The target is the bacterial MbtH protein.

Target sequence: MSEIRYTVVVNHEDQHSIWFTDRPLPAGWTEVGFTGTREACLAHVEQVWTDLTPRSVRERLAAGEAR

Starting binder sequence: SKKEIEKAIKEIRKFVRRQAKQAKKQAKTQTDKEFIDNFAETNIRYARKLIKKQAKYRSLKSILKELKLKFAKNFHSFLLQIKAENQ

The two are predicted to dock like this:
């Protein structure tokens, strides 16, 4: 059993990380709703964060392709 | 091939840790430094998964080059957000 609980967090660029449940979230980051041990949260991020490319970059590439 | 994969994982881990160390020099709070370290760990986990998955289909040199470029952009974006929040 882990002594510290973590939560999975995401920013507007779809970058993912983990944070401590007993501290205020860093500004610009929101919870995705997954909470657990450090390892469980890291595994969740590994499953859901499949494209490292920041969202703003992906959107610029998609707009360029549409043109 | 296992030896080469582990060497590649070690190399990218060092690269990510270097990025995090540079970012922490600009962090003003212990909270930001801890967040940088947590972010580095998610990047390392991604890199290990990608290397092991793709080594069967691509050269390790190509995979490492791609990852280093993506991590540099990701840490730059992440660092800009931390700097804005510290102001």
């Amino acid at each position: 059993m882990s002594e510290i609980r973590y939560t999975v967090v995401v920013n507007h660029e779809d970058q993912h990380s983990i944070w401590f449940t007993d501290r205020p979230l860093p500004a610009g980051w929101t919870e995705v709703g997954f909470t657990g041990t450090r390892e469980a949260c890291l595994a969740h991020v590994e499953q859901v964060w499949t494209d490292l490319t920041p969202r703003s970059v992906r959107e610029r590439l998609a707009a360029g392709e549409a043109r | 091939s296992k030896k080469e994969i582990e060497k590649a994982i070690k190399e990218i881990r060092k690269f990510v840790r270097r990025q995090a160390k540079q970012a922490k020099k600009q962090a003003k709070t212990q909270t930001d430094k801890e967040f940088i370290d947590n972010f580095a760990e998610t990047n390392i986990r991604y890199a290990r998964k990608l290397i092991k998955k793709q080594a069967k289909y691509r050269s390790l040199k190509s995979i490492l080059k791609e990852l280093k470029l993506k991590f540099a952009k990701n840490f730059h974006s992440f660092l800009l957000q931390i700097k804005a929040e510290n102001q």

Every structure here, and every gain, loss or tie in binding, is a computed estimate rather than a measurement.

Our first design changes binder Phe35 to Leu and Lys70 to Ile. Phe35, on helix 2, lies against the target's Val9, Ser17, Trp19, Pro26 and Trp29, while Lys70, on helix 3, only grazes its Asp51, Leu52 and Thr53. Following these mutations, the binder is predicted to bind about as tightly as the starting sequence, which stays our best so far, the incumbent. Leu35 loses target Val9 and Ser17, and Ile70 settles against target Leu52. A small loss may be offsetting a small gain, or neither may matter much.

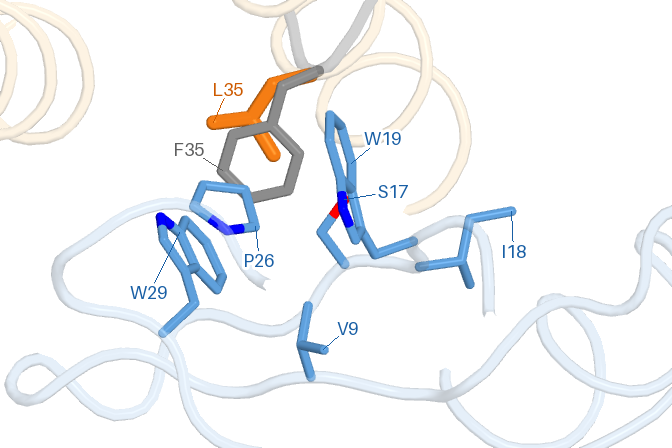
Binder Phe35 to Leu, with the old side chain gray, the new one orange, and target residues including Trp19, Pro26 and Trp29 blue. Throughout, dashed lines are the polar contacts of just the one model drawn; some don't hold up in repeat predictions, and the text doesn't count them.

Next we take binder Lys70 to His and Asn74 to Leu. The lysine skims target residues Asp51 to Thr53, and Asn74 has a backbone hydrogen bond with target Gln15. Once the pair is introduced, the predicted interaction weakens, and we keep the incumbent. This design cannot be placed on the target with confidence, so we have no new contacts to explain the loss or to assign it to either mutation.

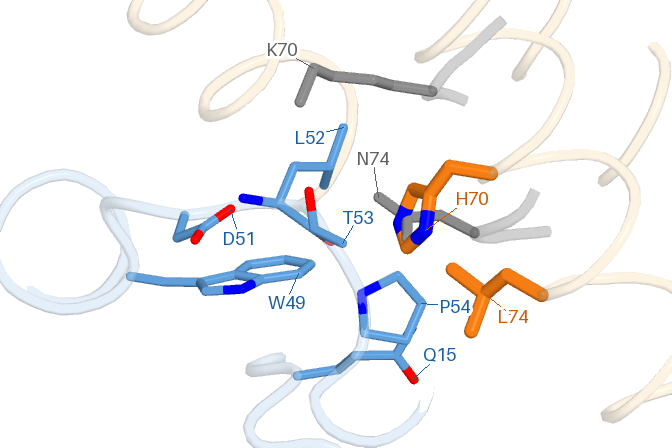
Binder Asn74 to Leu and Lys70 to His, with target Gln15, Trp49 and Leu52.

Now consider binder Thr42 to Met with Phe78 to Ile. Thr42, on helix 2, hydrogen-bonds to the backbone of the target's His16 and touches its Ser17 and Val45. Phe78, on helix 3, leans on target Trp29. As long as both mutations are included, the binder is expected to underperform the incumbent, so neither is kept. Again no reliable bound structure emerges. Methionine lacks threonine's hydroxyl and needs more room, which could be the trouble, but we cannot separate the two changes.

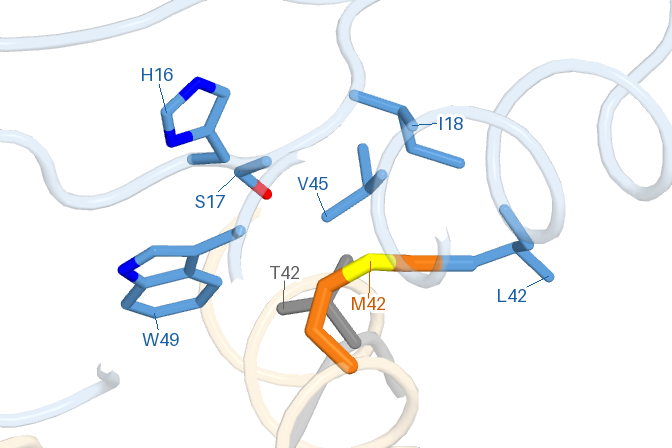
Binder Thr42 to Met, with target His16, Ser17 and Val45.

What about binder Phe78 to Val alone, removing the ring that meets target Trp29? What is modeled here is a much smaller side chain, and it appears to leave binding essentially unaffected, so the incumbent stands. Val78 hardly reaches the tryptophan, and binder Asn38 gains a hydrogen bond to target Arg38. The ring at 78 seems to be dispensable.

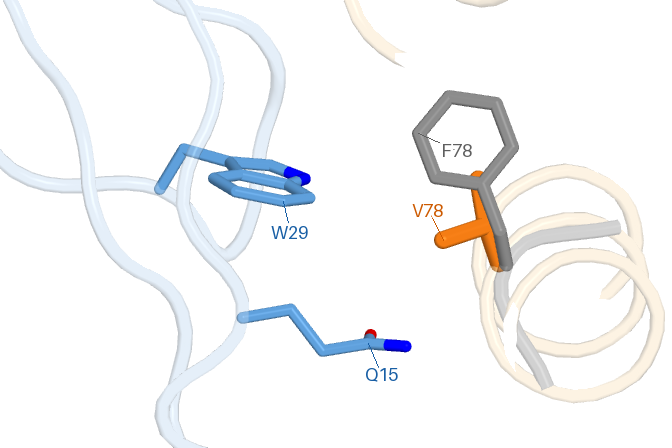
Binder Phe78 to Val, with target Gln15 and Trp29.

The next design combines binder Phe78 to Gln with Gln81 to Val. Both original residues touch target Trp29, and Gln81 also hydrogen-bonds to target Asn11. Following these mutations, the binder is predicted to hold the target about as tightly as the incumbent, which stays. Gln78 finds no lasting partner and Val81 only brushes target Ala27. Elsewhere, binder Arg48 forms a salt bridge with target Glu46, which may make up for the lost contacts.

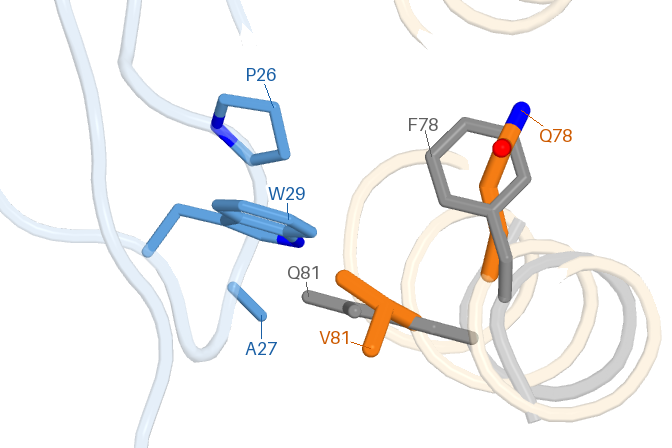
Binder Gln81 to Val and Phe78 to Gln, with the old binder laid onto the new pose, and target Pro26, Ala27 and Trp29.

Here we change binder Arg45 to Lys and Gln81 to Met. Arg45, on helix 2, forms a salt bridge with the target's Glu39 and rests on its Leu42, while Gln81 meets its Asn11 and Trp29. Once these mutations are introduced, the computed interaction weakens, and both are dropped. The new side chains still touch the target's Leu42, Asn11 and Trp29, but the salt bridge and the hydrogen bond to Asn11 are gone. Either polar loss could contribute.

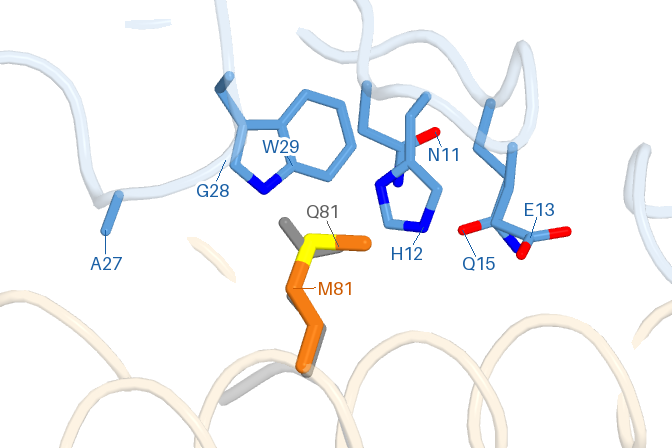
Binder Gln81 to Met, with target Asn11, Gly28 and Trp29.

Now take two neighbors on helix 3 of the binder, Ser77 to Tyr and Phe78 to Leu. Ser77 scarcely reaches target Glu13 and Gln15, and Phe78 sits against target Trp29. As long as this pair is included, the binder is predicted to outbind the incumbent, and it becomes the new one. Tyr77 lies against the target's Glu13, Pro54 and Val57, while Leu78 only skims its Gln15 and Trp29. Binder Lys73 also meets target Pro54 and binder Asn38 hydrogen-bonds to target Arg38, though binder Glu34 leaves target Phe20. The tyrosine plausibly helps by covering surface that serine leaves open, but this design does not isolate it.

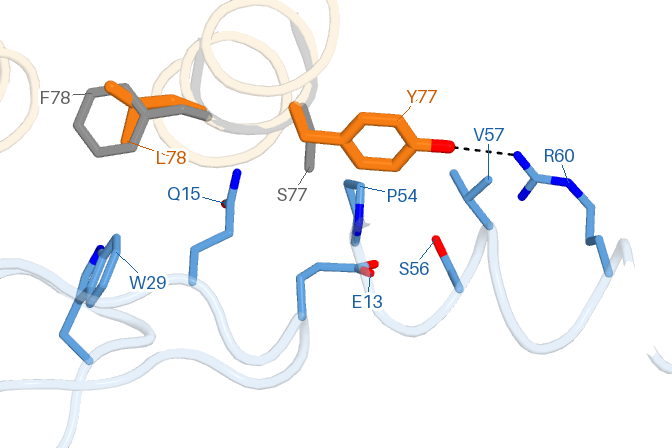
Binder Ser77 to Tyr and Phe78 to Leu, with target Glu13, Trp29, Pro54 and Val57.

On that background we change binder Arg45 to Ala. In the incumbent, the arginine pairs with both Glu39 and Glu46 of the target and touches its Leu42. What is modeled in this case is the removal of those salt bridges, and binding appears about the same, so the incumbent stays. Ala45 touches target Glu46, and among other shifts, target Trp49 gains binder Asn43 and Tyr46 as neighbors while losing Thr42. Salt bridges near solvent compete with water, which may be why these seem worth so little.

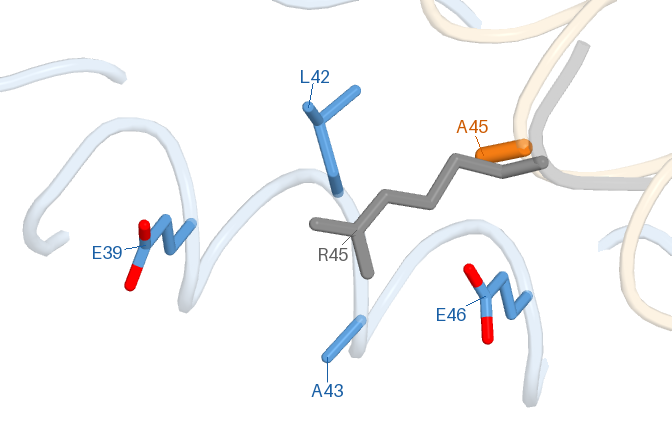
Binder Arg45 to Ala, with target Glu39, Leu42 and Glu46.

Next is binder Phe35 to Met, where the ring contacts the target's Val9, Ser17, Trp19, Pro26 and Trp29. Following this mutation, the binder is predicted to bind far more tightly, and Met35 joins Tyr77 and Leu78 in a new incumbent. Methionine keeps all those partners except Val9. Nearby, binder Thr31 reaches target Pro26, Glu34 regains target Phe20, and Asn38 trades its hydrogen bond with target Arg38 for one with the backbone of target Ile18, although some contacts farther along the helix are lost. A flexible, unbranched side chain may let this part of helix 2 seat better while still reaching target Ser17, which the branched leucine does not.

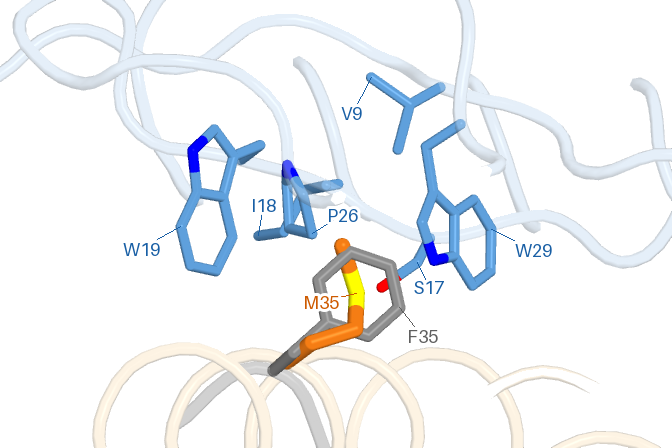
Binder Phe35 to Met, with target Ser17, Trp19, Pro26 and Trp29.

We now pair binder Arg45 to Ala with Tyr46 to Val. Arg45 has its salt bridges to target Glu39 and Glu46, and Tyr46 rests on target Thr50 and Leu52. Once both are introduced, the predicted interaction persists much as before, and the incumbent is unchanged. Ala45 touches target Leu42 and Glu46, and Val46 keeps target Leu52. Binder Thr42 loses its hydrogen bond to target His16 but meets target Leu42, and binder Asn43 meets target Trp49. The helix seems able to adjust around smaller side chains here.

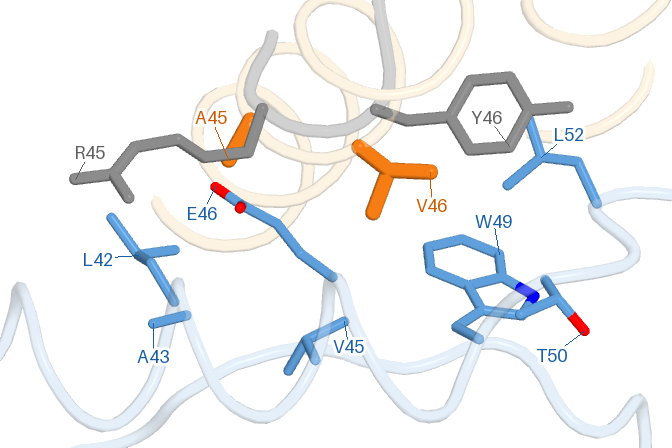
Binder Arg45 to Ala and Tyr46 to Val, with target Leu42, Glu46, Thr50 and Leu52.

Suppose binder Arg45 to Ala, removing the same salt bridges, comes instead with Lys73 to Leu, on helix 3, where the lysine touches target Pro54. As long as these two are included, the binder is expected to fall short of the incumbent, so we set them aside. Ala45 touches target Glu46, and Leu73 reaches both target Pro54 and Val57, so the contacts offer no clear explanation. Because Ala45 is tolerated in two earlier designs, suspicion falls on the change at 73, though we have not seen it alone.

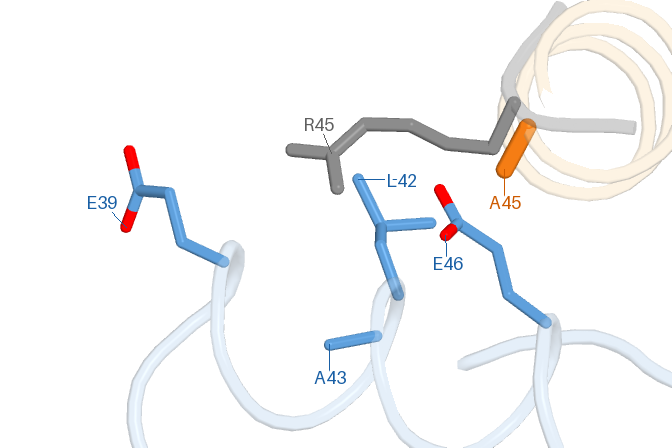
Binder Arg45 to Ala, with target Glu39, Leu42, Ala43 and Glu46.

The next design changes binder Lys49 to Arg and Tyr77 to Phe. Lys49, on helix 2, lies against the target's Glu46, and Tyr77 against its Glu13, Pro54 and Val57. This modeled pair appears to leave binding about where it was, and the incumbent remains. Both new residues keep the same partners, which suggests that the tyrosine's hydroxyl adds little to what its ring provides.

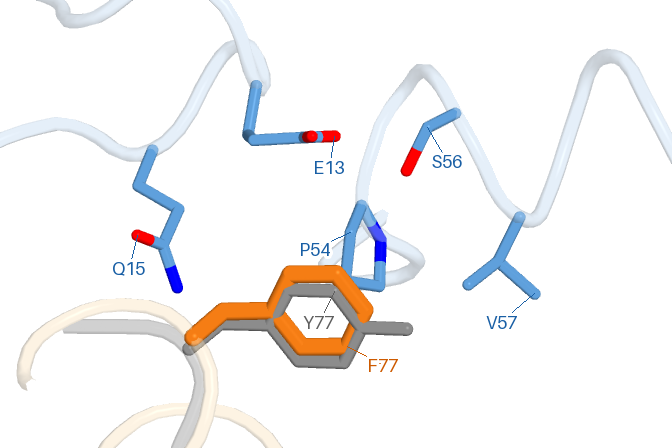
Binder Tyr77 to Phe, with target Glu13, Pro54 and Val57.

Now we see binder Tyr46 to Val by itself, taking the ring away from target Thr50 and Leu52. Following this mutation, the binder is predicted to bind about as tightly as the incumbent, and does not replace it. Val46 contacts target Trp49 and Leu52, which also gain binder Asn43 and Leu50, respectively. Those neighbors may cover for the missing ring.

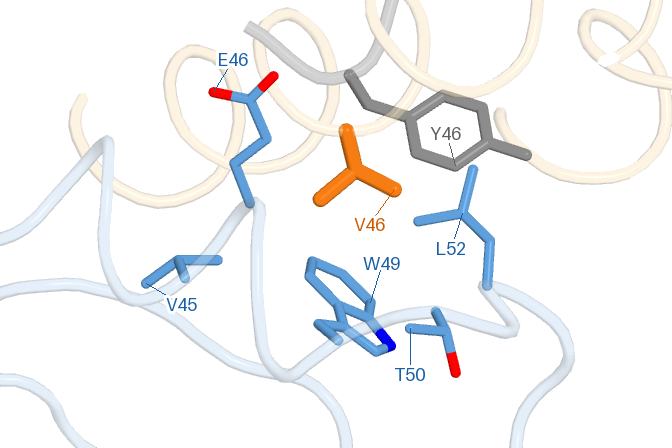
Binder Tyr46 to Val, with target Trp49, Thr50 and Leu52.

Across on helix 3, we change binder Phe71 to Val, removing another ring that rests on target Leu52. Once it is introduced, the computed interaction carries on largely unaltered, and we stay with the incumbent. Val71 makes only glancing contact with that leucine. Binder Thr42 adds packing with target His16 and Trp49, and binder Lys49 hydrogen-bonds to the backbone of target Glu46, while binder Phe39 loses its packing with target Ser17. The contact at 71 is probably minor or easily compensated.

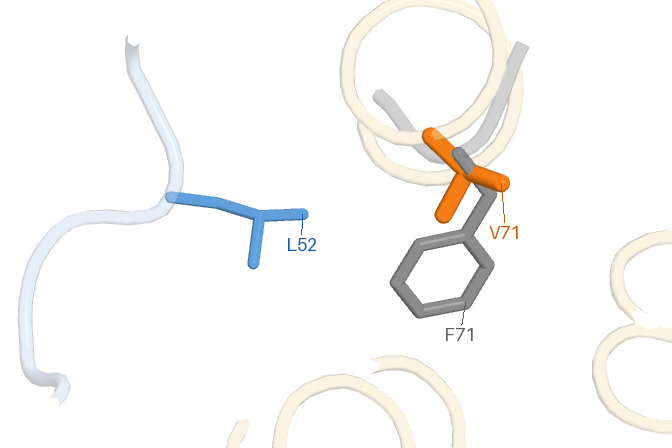
Binder Phe71 to Val, with target Leu52.

What about binder Tyr77 to Arg, where the ring lies across target Glu13, Pro54 and Val57? As long as the arginine is included, the binder is predicted to underperform the incumbent by a wide margin, so tyrosine stays. Arg77 makes a salt bridge with the target's Glu13 and a hydrogen bond with its Ser56, but gives up Pro54 and Val57. Binder Lys73 also loses target Pro54, and binder Met35 loses target Ser17. The new polar bonds apparently cannot repay the loss of nonpolar packing.

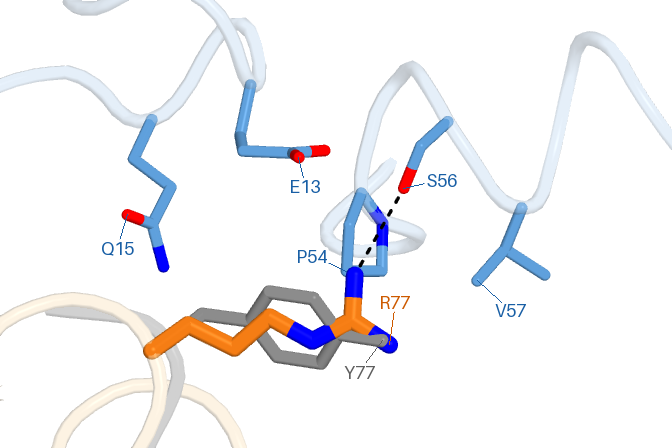
Binder Tyr77 to Arg, with target Glu13, Pro54, Ser56 and Val57.

Here we combine binder Arg45 to Ala with Phe71 to Val. The arginine engages the target's Glu39, Leu42 and Glu46, and the phenylalanine its Leu52. What is modeled is both truncations at once, and they appear to have little effect on binding, leaving the incumbent in place. Ala45 touches target Glu46, Val71 just grazes target Leu52, and binder Thr42 and Asn43 both pick up target Trp49. Neither large side chain seems essential, even when the other is absent.

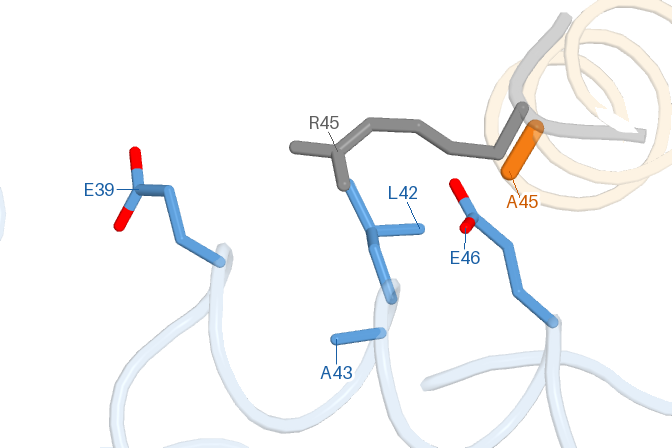
Binder Arg45 to Ala, shown with target Glu39, Leu42 and Glu46.

Next we change binder Tyr77 to Asn, again at the patch formed by target Glu13, Pro54 and Val57. Following this mutation, the binder is predicted to bind far less tightly, and the incumbent holds. Asn77 reaches only target Pro54, and binder Lys73 and Met35 lose the same contacts as they do with arginine. With a long and a short polar residue both faring badly, and phenylalanine tolerated, the likely requirement is a broad nonpolar face.

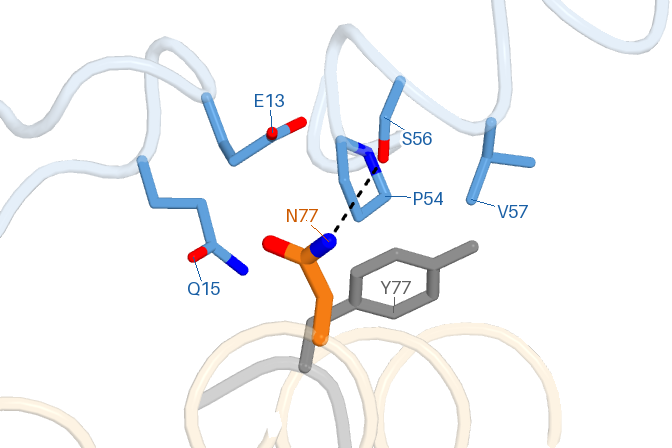
Binder Tyr77 to Asn, with target Glu13, Pro54 and Val57.

Now take binder Lys70 to Met with Gln81 to Trp. Lys70 lightly brushes target Leu52, while Gln81 hydrogen-bonds to target Asn11 and lies beside target Gly28. Once these mutations are introduced, the predicted interaction weakens sharply, and neither is kept. Met70 rests on target Leu52. Trp81 touches target Asn11, His12 and Gly28 without the hydrogen bond, and binder Met35 loses target Ser17. Valine at 81 also lacks that bond, yet is tolerated in an earlier pair, so tryptophan's bulk may be the greater problem. We cannot rule out Met70.

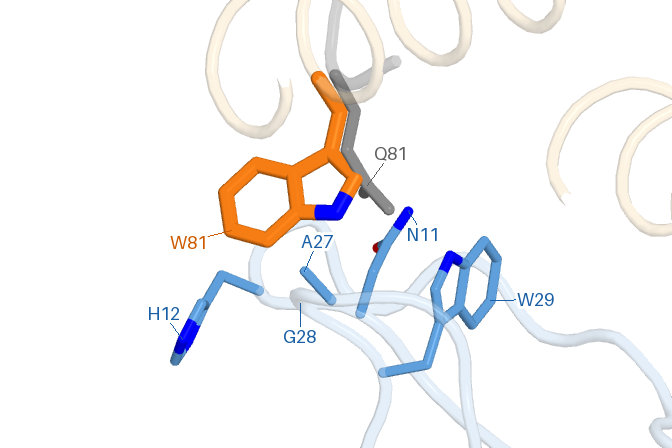
Binder Gln81 to Trp, with target Asn11, His12 and Gly28.

The best design overall is therefore the one carrying Phe35 to Met, Ser77 to Tyr and Phe78 to Leu. It is predicted to bind far better than the starting binder, and its interface is modeled with confidence.

Final binder sequence: SKKEIEKAIKEIRKFVRRQAKQAKKQAKTQTDKEMIDNFAETNIRYARKLIKKQAKYRSLKSILKELKLKFAKNFHYLLLQIKAENQ

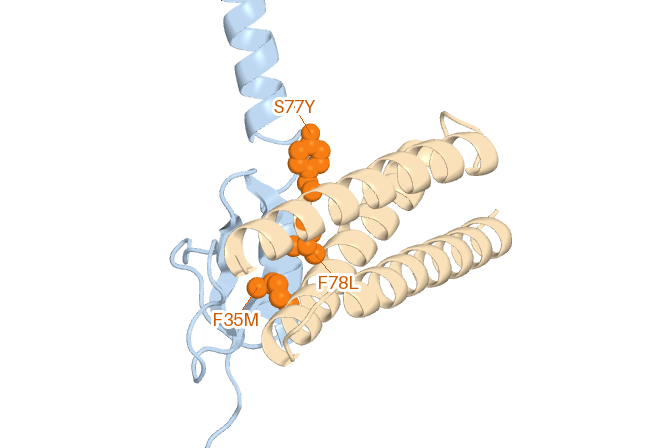
The whole final complex, with the target pale blue, the binder pale orange, and the side chains that differ from the start as orange spheres.

So what does this target want? The predictions favor well-fitted packing at two binder positions above all. At 35, they prefer flexible methionine to phenylalanine against the target's Ser17, Trp19, Pro26 and Trp29. At 77, they favor an aromatic ring, tyrosine or phenylalanine, over the target's Glu13, Pro54 and Val57. Alongside these, the best design keeps binder Asn38, Phe39, Thr42 and Asn74 along the target strand from Gln15 to Ile18, although none is varied alone. Binder positions 45, 46, 71 and 78 accept smaller nonpolar side chains with little predicted change.

The clearest thing to avoid is arginine or asparagine at binder position 77, even when the exchange brings a salt bridge. With less certainty, because the mutations come in pairs, the predictions also favor leaving binder Thr42, Lys73 and Asn74 as they are, and keeping large nonpolar side chains away from position 81.